# A nanobody against a PepSY domain-containing protein

The target is a PepSY domain-containing protein from Actinomycetota.

Target sequence: MDEDHIREHAEKHGKATVAGDLKTAGSDLTPEAVDQAPEVMKAMPRELTGSEVTRVEKDGDAYVAIIEYSGDGAETKVASKWEEREGRHRIVDLRVL

Starting nanobody, numbered sequentially along the chain: EVQLVESGGGLVQAGGSLRLSCVASGINVNLDFMAWYRQPPGNERDWVATIIVDLLYVADSVKGRFTVSRDNAKNTLYLQMNSLEPEDTATYYCWDFINDIWGQGTLVTVSS

Predicted starting complex, target first:
């Protein structure tokens, strides 16, 4: 697992979220993150128009990718923590910054 | 507006099974992003399971024992609970993530 692969995957996740592609975005979530998603989404603009991965940092064996979502004239930064689970990168924690 | 009504709770012996129902009604009902939560007596609500389209997520404490399904023709979400334990005693709620609407809950009591 390296920073470039995490950045690419986080970018795809953000685009899926903006597009309302619930299956694609949801497939990146672990059960731990699924429980957190409602609070995070309530803090985001109701109609998303874009997303950008602004930062990726290593955090132990994981990576934290900061995804900035935009819509309704506002921007919200979400920290997504990525770990390898069952042979792929999955989001294990979400937090609004 | 969507409304959710849970049913199927009751008293059951440890080791038994129950199936809870959550019937959705209203305009533009969409069951693609739904969850079950439970509130044990005197405690906060705990997450039980979520279904996103055909993706199922369950809490570790119920993995292998509980599952979620839906019948879109009846606008109904189900929680199948098997191998029930006294720790599963709680009021169970369904939740519509998209509309942020909760049901009123159905009580499940599991006796030793």
């Amino acid at each position: 697992m390296d920073e470039d692969h995490i950045r690419e995957h986080a970018e795809k996740h953000g685009k899926a979220t903006v597009a309302g592609d619930l299956k694609t975005a949801g497939s990146d979530l672990t059960p731990e993150a699924v429980d957190q998603a409602p609070e995070v989404m309530k803090a985001m603009p109701r109609e998303l128009t874009g997303s950008e991965v602004t930062r990726v940092e290593k955090d132990g064996d994981a990576y934290v990718a900061i995804i900035e979502y935009s819509g309704d004239g506002a921007e919200t930064k979400v920290a997504s923590k990525w770990e390898e689970r069952e042979g792929r990168h999955r989001i294990v924690d979400l937090r609004v910054l | 507006e969507v409304q959710l009504v849970e049913s199927g709770g009751g008293l059951v012996q440890a080791g038994g099974s129950l199936r809870l129902s959550c019937v959705a009604s209203g305009i533009n009902v969409n069951l693609d992003f739904m969850a079950w939560y439970r509130q044990p007596p005197g405690n906060e609500r705990d997450w039980v399971a979520t279904i996103i389209v055909d993706l199922l997520y369950v809490a570790d404490s119920v993995k292998g024992r509980f599952t979620v399904s839906r019948d879109n023709a009846k606008n109904t979400l189900y929680l199948q609970m098997n191998s029930l334990e006294p720790e599963d005693t709680a009021t169970y709620y369904c939740w519509d993530f998209i509309n942020d609407i909760w049901g009123q809950g159905t009580l499940v009591t599991v006796s030793s």

Every structure and binding outcome here is a computed prediction, and none comes from a measurement.

## CDR2 against the target's helices

Trial 1 changes the binder's Ile52 to Val. Compared with the template (the best design so far, here the starting nanobody), the variant is predicted to bind far more weakly. Ile52, in CDR2, rests against the target's Leu22, whereas the variant cannot be placed reliably on the target. Valine keeps the branched, hydrophobic character of isoleucine but is one carbon shorter, so it may simply fail to reach Leu22.

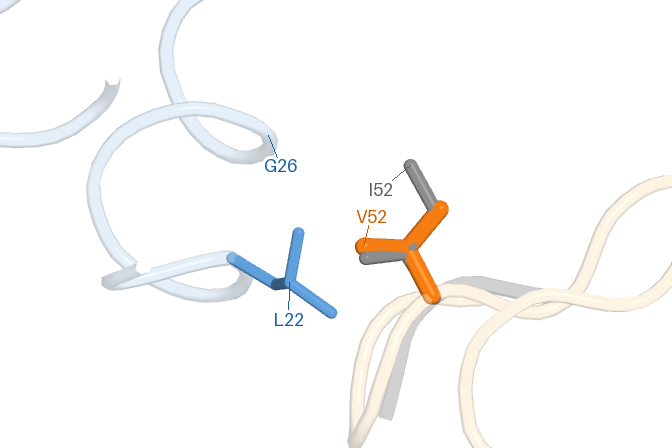
Ile52 to Val, laid onto the template's pose near the target's Leu22 and Gly26, with the old side chain in gray, the new one in orange and target residues in blue. The close-ups each come from a single predicted structure, whose polar contacts are dashed; the description keeps to bonds found in a majority of the models.

Trial 2 changes Tyr57 to Ser, also in CDR2, and the predicted affinity drops steeply. The tyrosine donates a hydrogen bond to the backbone of the target's Gly26 and lies across its Leu29, Thr30, Pro31 and Val34. With serine, no dependable binding mode emerges. Serine also has a hydroxyl, but it is probably too small either to reach Gly26 or to cover that largely nonpolar surface.

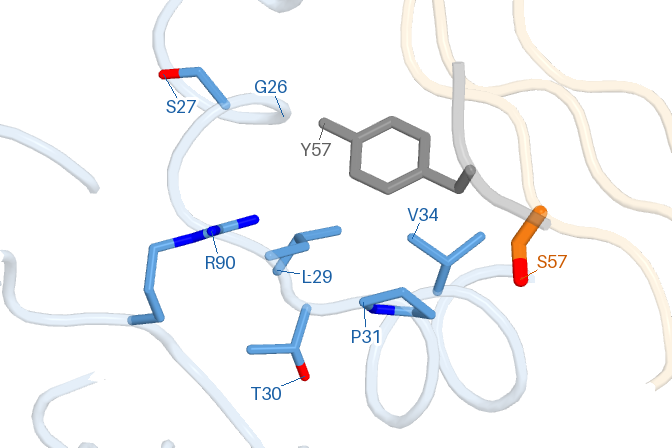
Tyr57 to Ser, with the target's Gly26, Leu29, Thr30, Pro31 and Val34.

In trial 3, Asp54 to Asn likely makes the nanobody a looser binder than the template. Asp54, in CDR2, forms a salt bridge with the target's Lys23, and the variant's position on the target is uncertain. Asparagine has nearly the same size and shape as aspartate but is neutral, which suggests that the negative charge is what counts opposite this lysine.

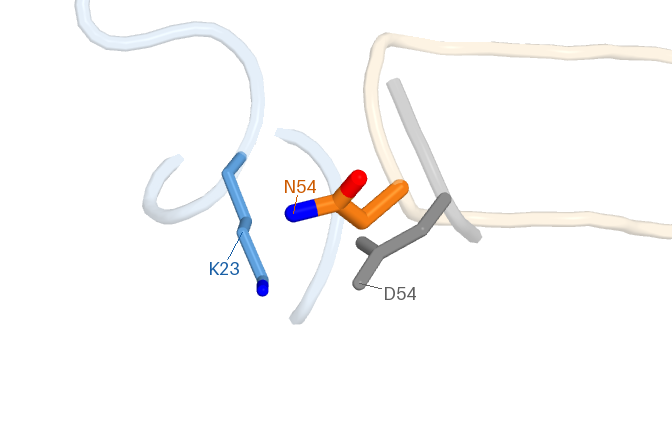
Asp54 to Asn, laid onto the template's pose beside the target's Lys23.

Trial 4 changes Tyr57 to Arg, which is predicted to hinder binding severely. The template's hydrogen bond to Gly26 and its cover over the target's Leu29 to Pro31 and Val34 give way to an unsettled complex. Arginine is long and can donate hydrogen bonds, so reach alone seems insufficient. A flexible, charged side chain is probably a poor stand-in for a rigid ring on this surface.

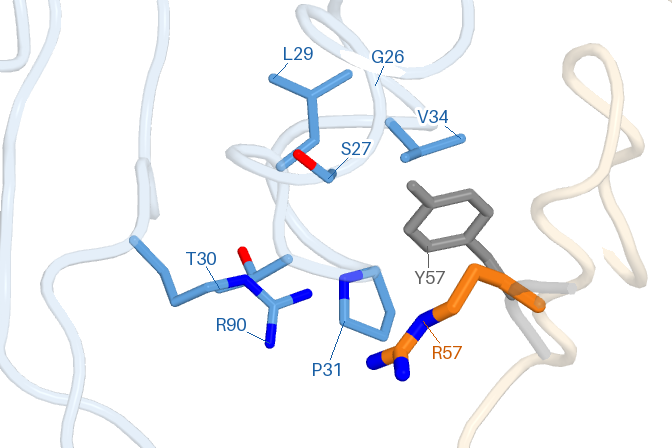
Tyr57 to Arg, laid onto the template's pose near the target's Gly26, Leu29, Pro31 and Val34.

## CDR3 near the target's Leu22

In trial 5, if Ile98 is changed to Leu, the binder is expected to bind the target better. Ile98, in CDR3, has no consistent contact with the target, while Leu98 meets its Leu22. The two side chains have the same atoms, but leucine branches farther from the backbone. That geometry may bring its tip to a hydrophobic residue already touched by the binder's Phe33 and Ile52. The variant with Leu98 becomes the template.

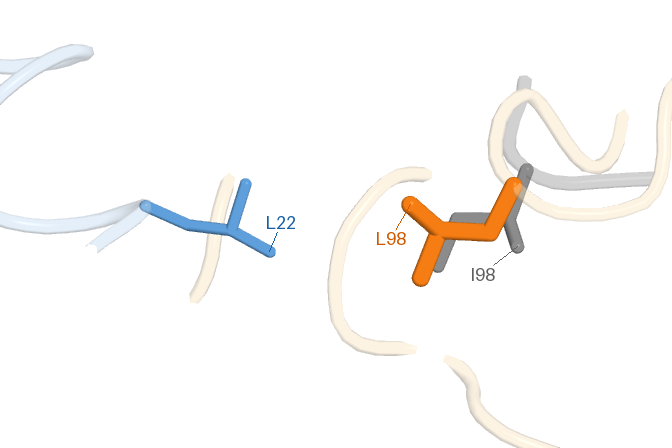
Ile98 to Leu, beside the target's Leu22.

## CDR2 around the target's Leu22 and Lys23

Trial 6 changes Val53 to His, and this binder falls far short of the template in predicted binding. Val53 sits against the target's Lys23, whose side chain has a hydrocarbon stem that suits a nonpolar neighbor. The histidine variant has no reliable placement. Its larger, more polar ring may crowd the lysine or disturb the adjacent salt bridge from the binder's Asp54.

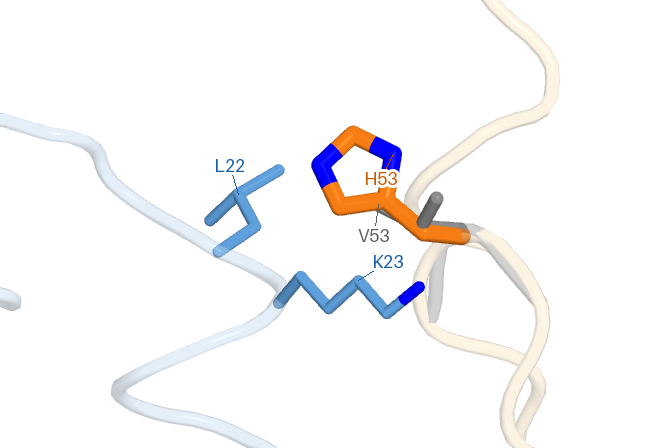
Val53 to His, laid onto the template's pose near the target's Leu22 and Lys23.

Trial 7 sets Leu56 to Phe against the template, and the variant is modelled as binding much more weakly. Leu56 makes no lasting contact with the target, yet the phenylalanine variant lacks a trustworthy bound structure. The contacts do not explain this. One possibility is that a bulkier residue shifts CDR2 and misplaces its neighbors, Leu55 and Tyr57.

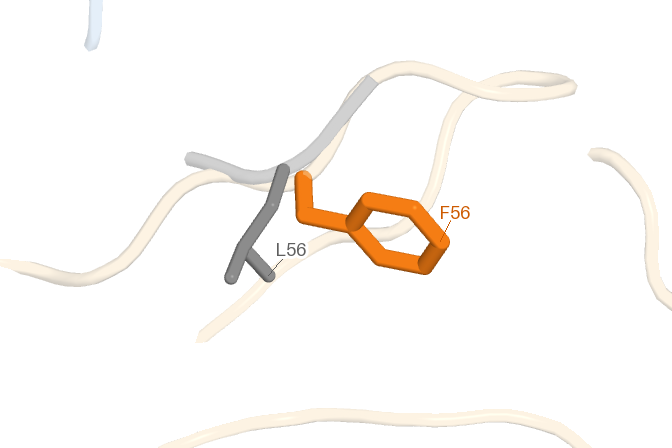
Leu56 to Phe, laid onto the template's pose, with no target residue close enough to be drawn.

Under Leu55 to Met, in trial 8, the computed affinity falls a long way. Leu55 nestles against the target's Lys23, Gly26 and Ser27, where the glycine's lack of a side chain leaves room on the helix surface. With methionine, the prediction settles on no clear arrangement. Both residues are hydrophobic, so the difference probably lies in shape: a compact, forked leucine may fill this spot better than a flexible, unbranched chain.

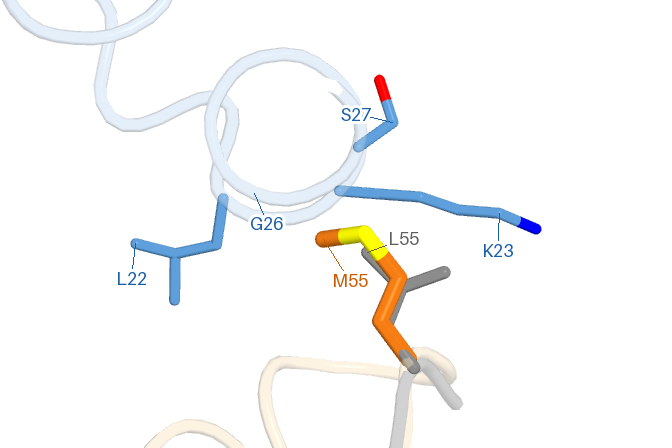
Leu55 to Met, laid onto the template's pose near the target's Lys23, Gly26 and Ser27.

In trial 9, Ile52 to Trp likely makes a far looser binder than the template. The isoleucine touches the target's Leu22, while the tryptophan variant cannot be positioned with confidence. The large, rigid indole probably overfills the space. Together with the valine result, this suggests a narrow range of acceptable sizes at position 52.

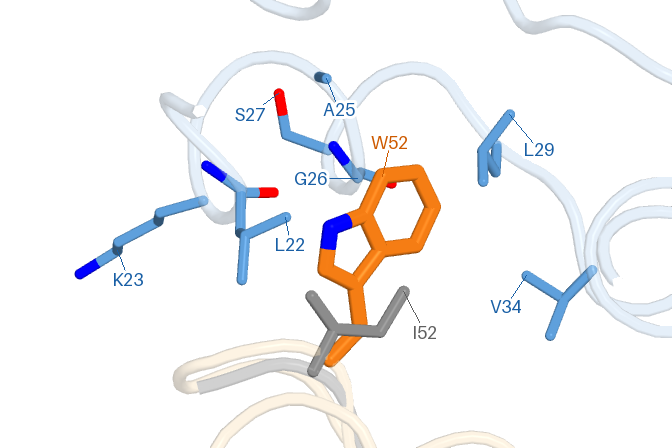
Ile52 to Trp, laid onto the template's pose among the target's Leu22, Lys23, Gly26, Leu29 and Val34.

## CDR3 and CDR1 around the target's Pro38 and Met41

Trial 10 changes Phe97 to Val, which is predicted to help binding. In the template, this CDR3 phenylalanine lies against the target's Pro38 and Met41, and valine keeps only the Pro38 contact. However, the binder's Phe33 now reaches Met41, and its framework residue Tyr37 gains a hydrogen bond to the target's Asp35. The smaller side chain may let the nanobody settle closer, so that a local loss is repaid elsewhere in the interface. Val97 joins Leu98 in the template.

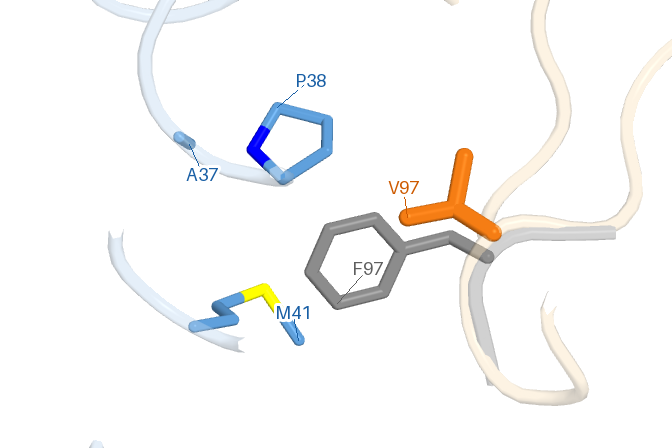
Phe97 to Val, with the target's Ala37, Pro38 and Met41.

In trial 11, if Asp32 is changed to Glu, the binder is expected to bind about equally well. Either residue at this CDR1 position only grazes the target's Leu22, and an acidic group has little to offer a leucine. The binder's Val53 picks up a contact with Leu22, but without an evident benefit. The template keeps Asp32.

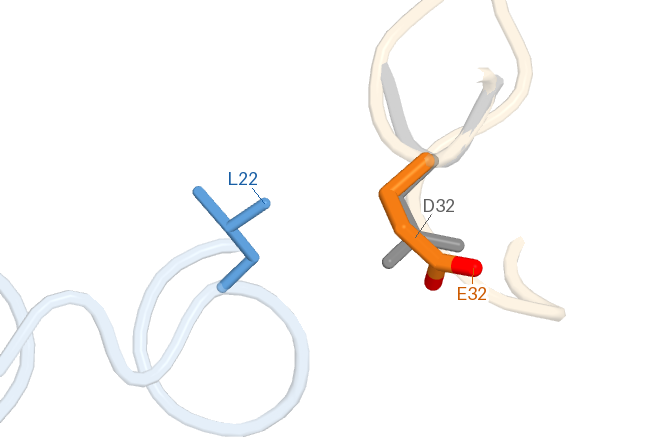
Asp32 to Glu, near the target's Leu22.

Trial 12 changes Phe33 to Val, and this binder underperforms the template in the prediction. Phe33, in CDR1, spans the target's Leu22 and Met41. Valine loses Met41 and only brushes Leu22, so it appears too short to link these hydrophobic residues. The same exchange was favorable at position 97, a reminder that the effect of a substitution depends on its surroundings.

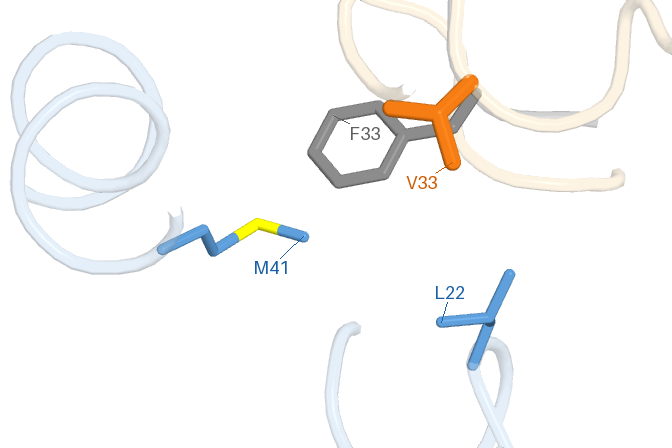
Phe33 to Val, with the target's Leu22 and Met41.

Trial 13 compares Phe33 to Trp with the template, and the variant is predicted to bind more tightly. Tryptophan keeps the contacts with the target's Leu22 and Met41 and extends onto its Ala37 and Pro38. The broader ring system probably buries more of this nonpolar patch, consistent with the order of valine, phenylalanine and tryptophan here. It may also use room freed at position 97, although no trial tests that link. Trp33 is carried forward with Val97 and Leu98.

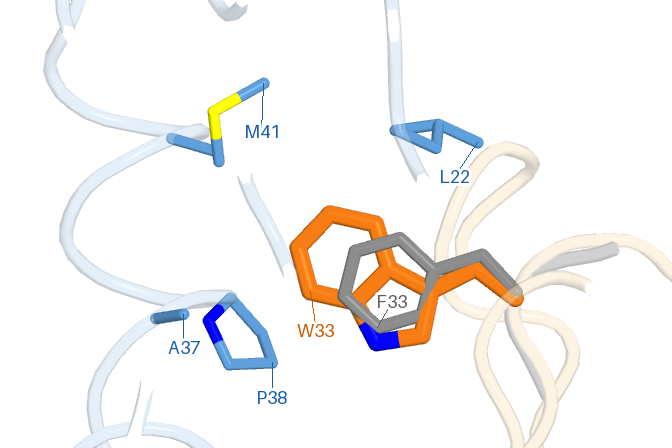
Phe33 to Trp, with the target's Leu22, Ala37, Pro38 and Met41.

## CDR2 beside the target's Leu22 and Val34

Under Ile52 to Thr, in trial 14, the modelled affinity moves sharply downward. Ile52 still rests on the target's Leu22 in the template, but the threonine variant finds no convincing fit. Threonine is about as short as valine and also carries a hydroxyl, so it probably lacks both the reach and the nonpolar surface that this contact needs.

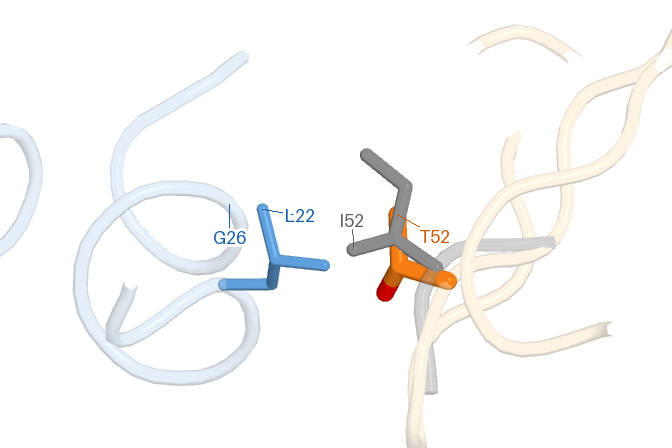
Ile52 to Thr, laid onto the template's pose near the target's Leu22 and Gly26.

In trial 15, Ile52 to Met likely makes the binder neither appreciably tighter nor looser than the template. Methionine touches the target's Leu22 as isoleucine does. It is hydrophobic and similar in volume, so the position seems to want a medium-sized nonpolar side chain, branched or not. Valine and threonine would then be too small, and tryptophan too large. Ile52 stays in the template.

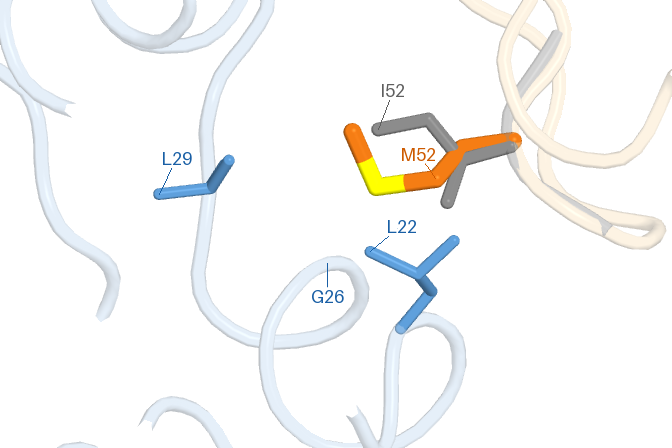
Ile52 to Met, with the target's Leu22, Gly26 and Leu29.

Trial 16 changes Tyr57 to Phe, which is predicted to be roughly neutral for binding. In the current template, Tyr57 hydrogen bonds to the backbone of the target's Gly26 and leans on its Val34. Phenylalanine cannot make that hydrogen bond, but it lies across Leu29, Thr30, Pro31 and Val34. The ring therefore seems more important than the hydroxyl, whose loss may be offset by the wider contact. The template retains Tyr57.

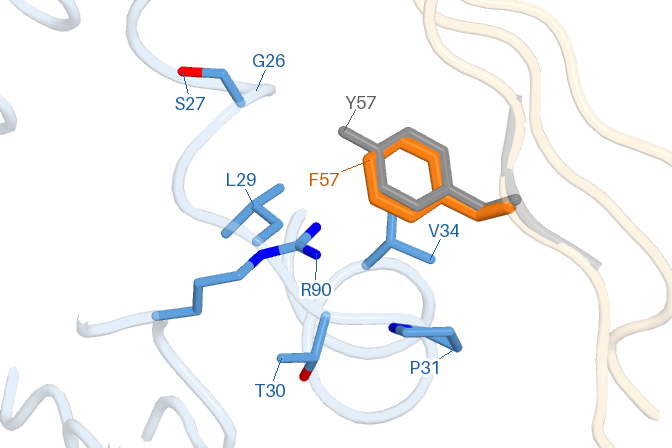
Tyr57 to Phe, with the target's Gly26, Leu29, Thr30, Pro31 and Val34.

In trial 17, if Tyr57 is changed to Gln, the binder is expected to bind far worse. The tyrosine engages the target's Gly26 and Val34, whereas the glutamine variant has no well-defined place on the target. Like serine and arginine, glutamine can donate a hydrogen bond but has no aromatic ring. Only phenylalanine has matched tyrosine, which points to a need for a flat, largely nonpolar side chain.

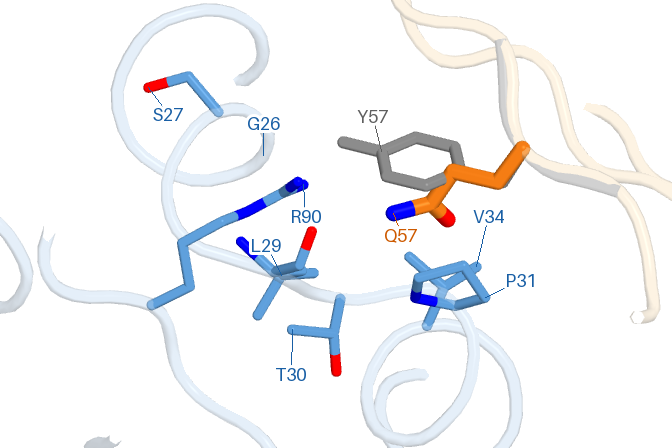
Tyr57 to Gln, laid onto the template's pose near the target's Gly26, Leu29, Pro31 and Val34.

## The whole interface

The best design overall is the variant from trial 13, carrying Ile98 to Leu, Phe97 to Val and Phe33 to Trp. It is predicted to bind far better than the starting nanobody, and its interface is modelled with confidence.

Final sequence: EVQLVESGGGLVQAGGSLRLSCVASGINVNLDWMAWYRQPPGNERDWVATIIVDLLYVADSVKGRFTVSRDNAKNTLYLQMNSLEPEDTATYYCWDVLNDIWGQGTLVTVSS

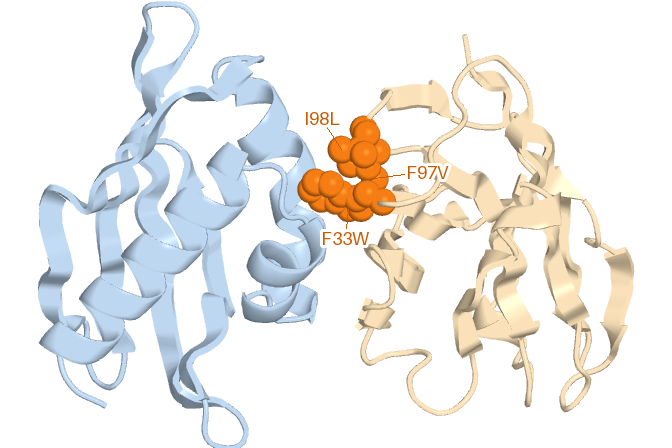
The final complex, with the target in pale blue, the binder in pale orange and the side chains that differ from the start as orange spheres.

On this target, the predictions favor a binder that covers the nonpolar surface formed by Leu22, Ala37, Pro38 and Met41. That means a large aromatic residue at binder position 33, with tryptophan the best tried, and valine in preference to phenylalanine at 97. Leucine is preferred to isoleucine at 98, although its contact with Leu22 does not show up in the final model.

In CDR2, the predictions favor isoleucine or methionine at 52 against the target's Leu22, and valine at 53 with a negatively charged aspartate at 54 against its Lys23. They also favor leucine at 55, over the target's Gly26 and Ser27, and tyrosine or phenylalanine at 57, against its Val34.

Other binder residues support the modelled interface but were never varied, so their ideal side chains are unknown. Tyr37 hydrogen bonds to the target's Asp35, Trp47 lies on Pro31, Val34 and Asp35, Thr50 touches Val34, Trp95 touches Pro38, and Asp100 forms a salt bridge with Lys42.

The predictions argue against shrinking position 33, shortening or overfilling 52, removing the charge at 54, or replacing the ring at 57 with a polar or charged side chain. They also disfavor histidine at 53, methionine at 55 and phenylalanine at 56. None of the CDR2 substitutions tried improves predicted binding, so that loop is best kept close to its starting form, while the gains come from fitting CDR1 and CDR3 to the target's nonpolar surface.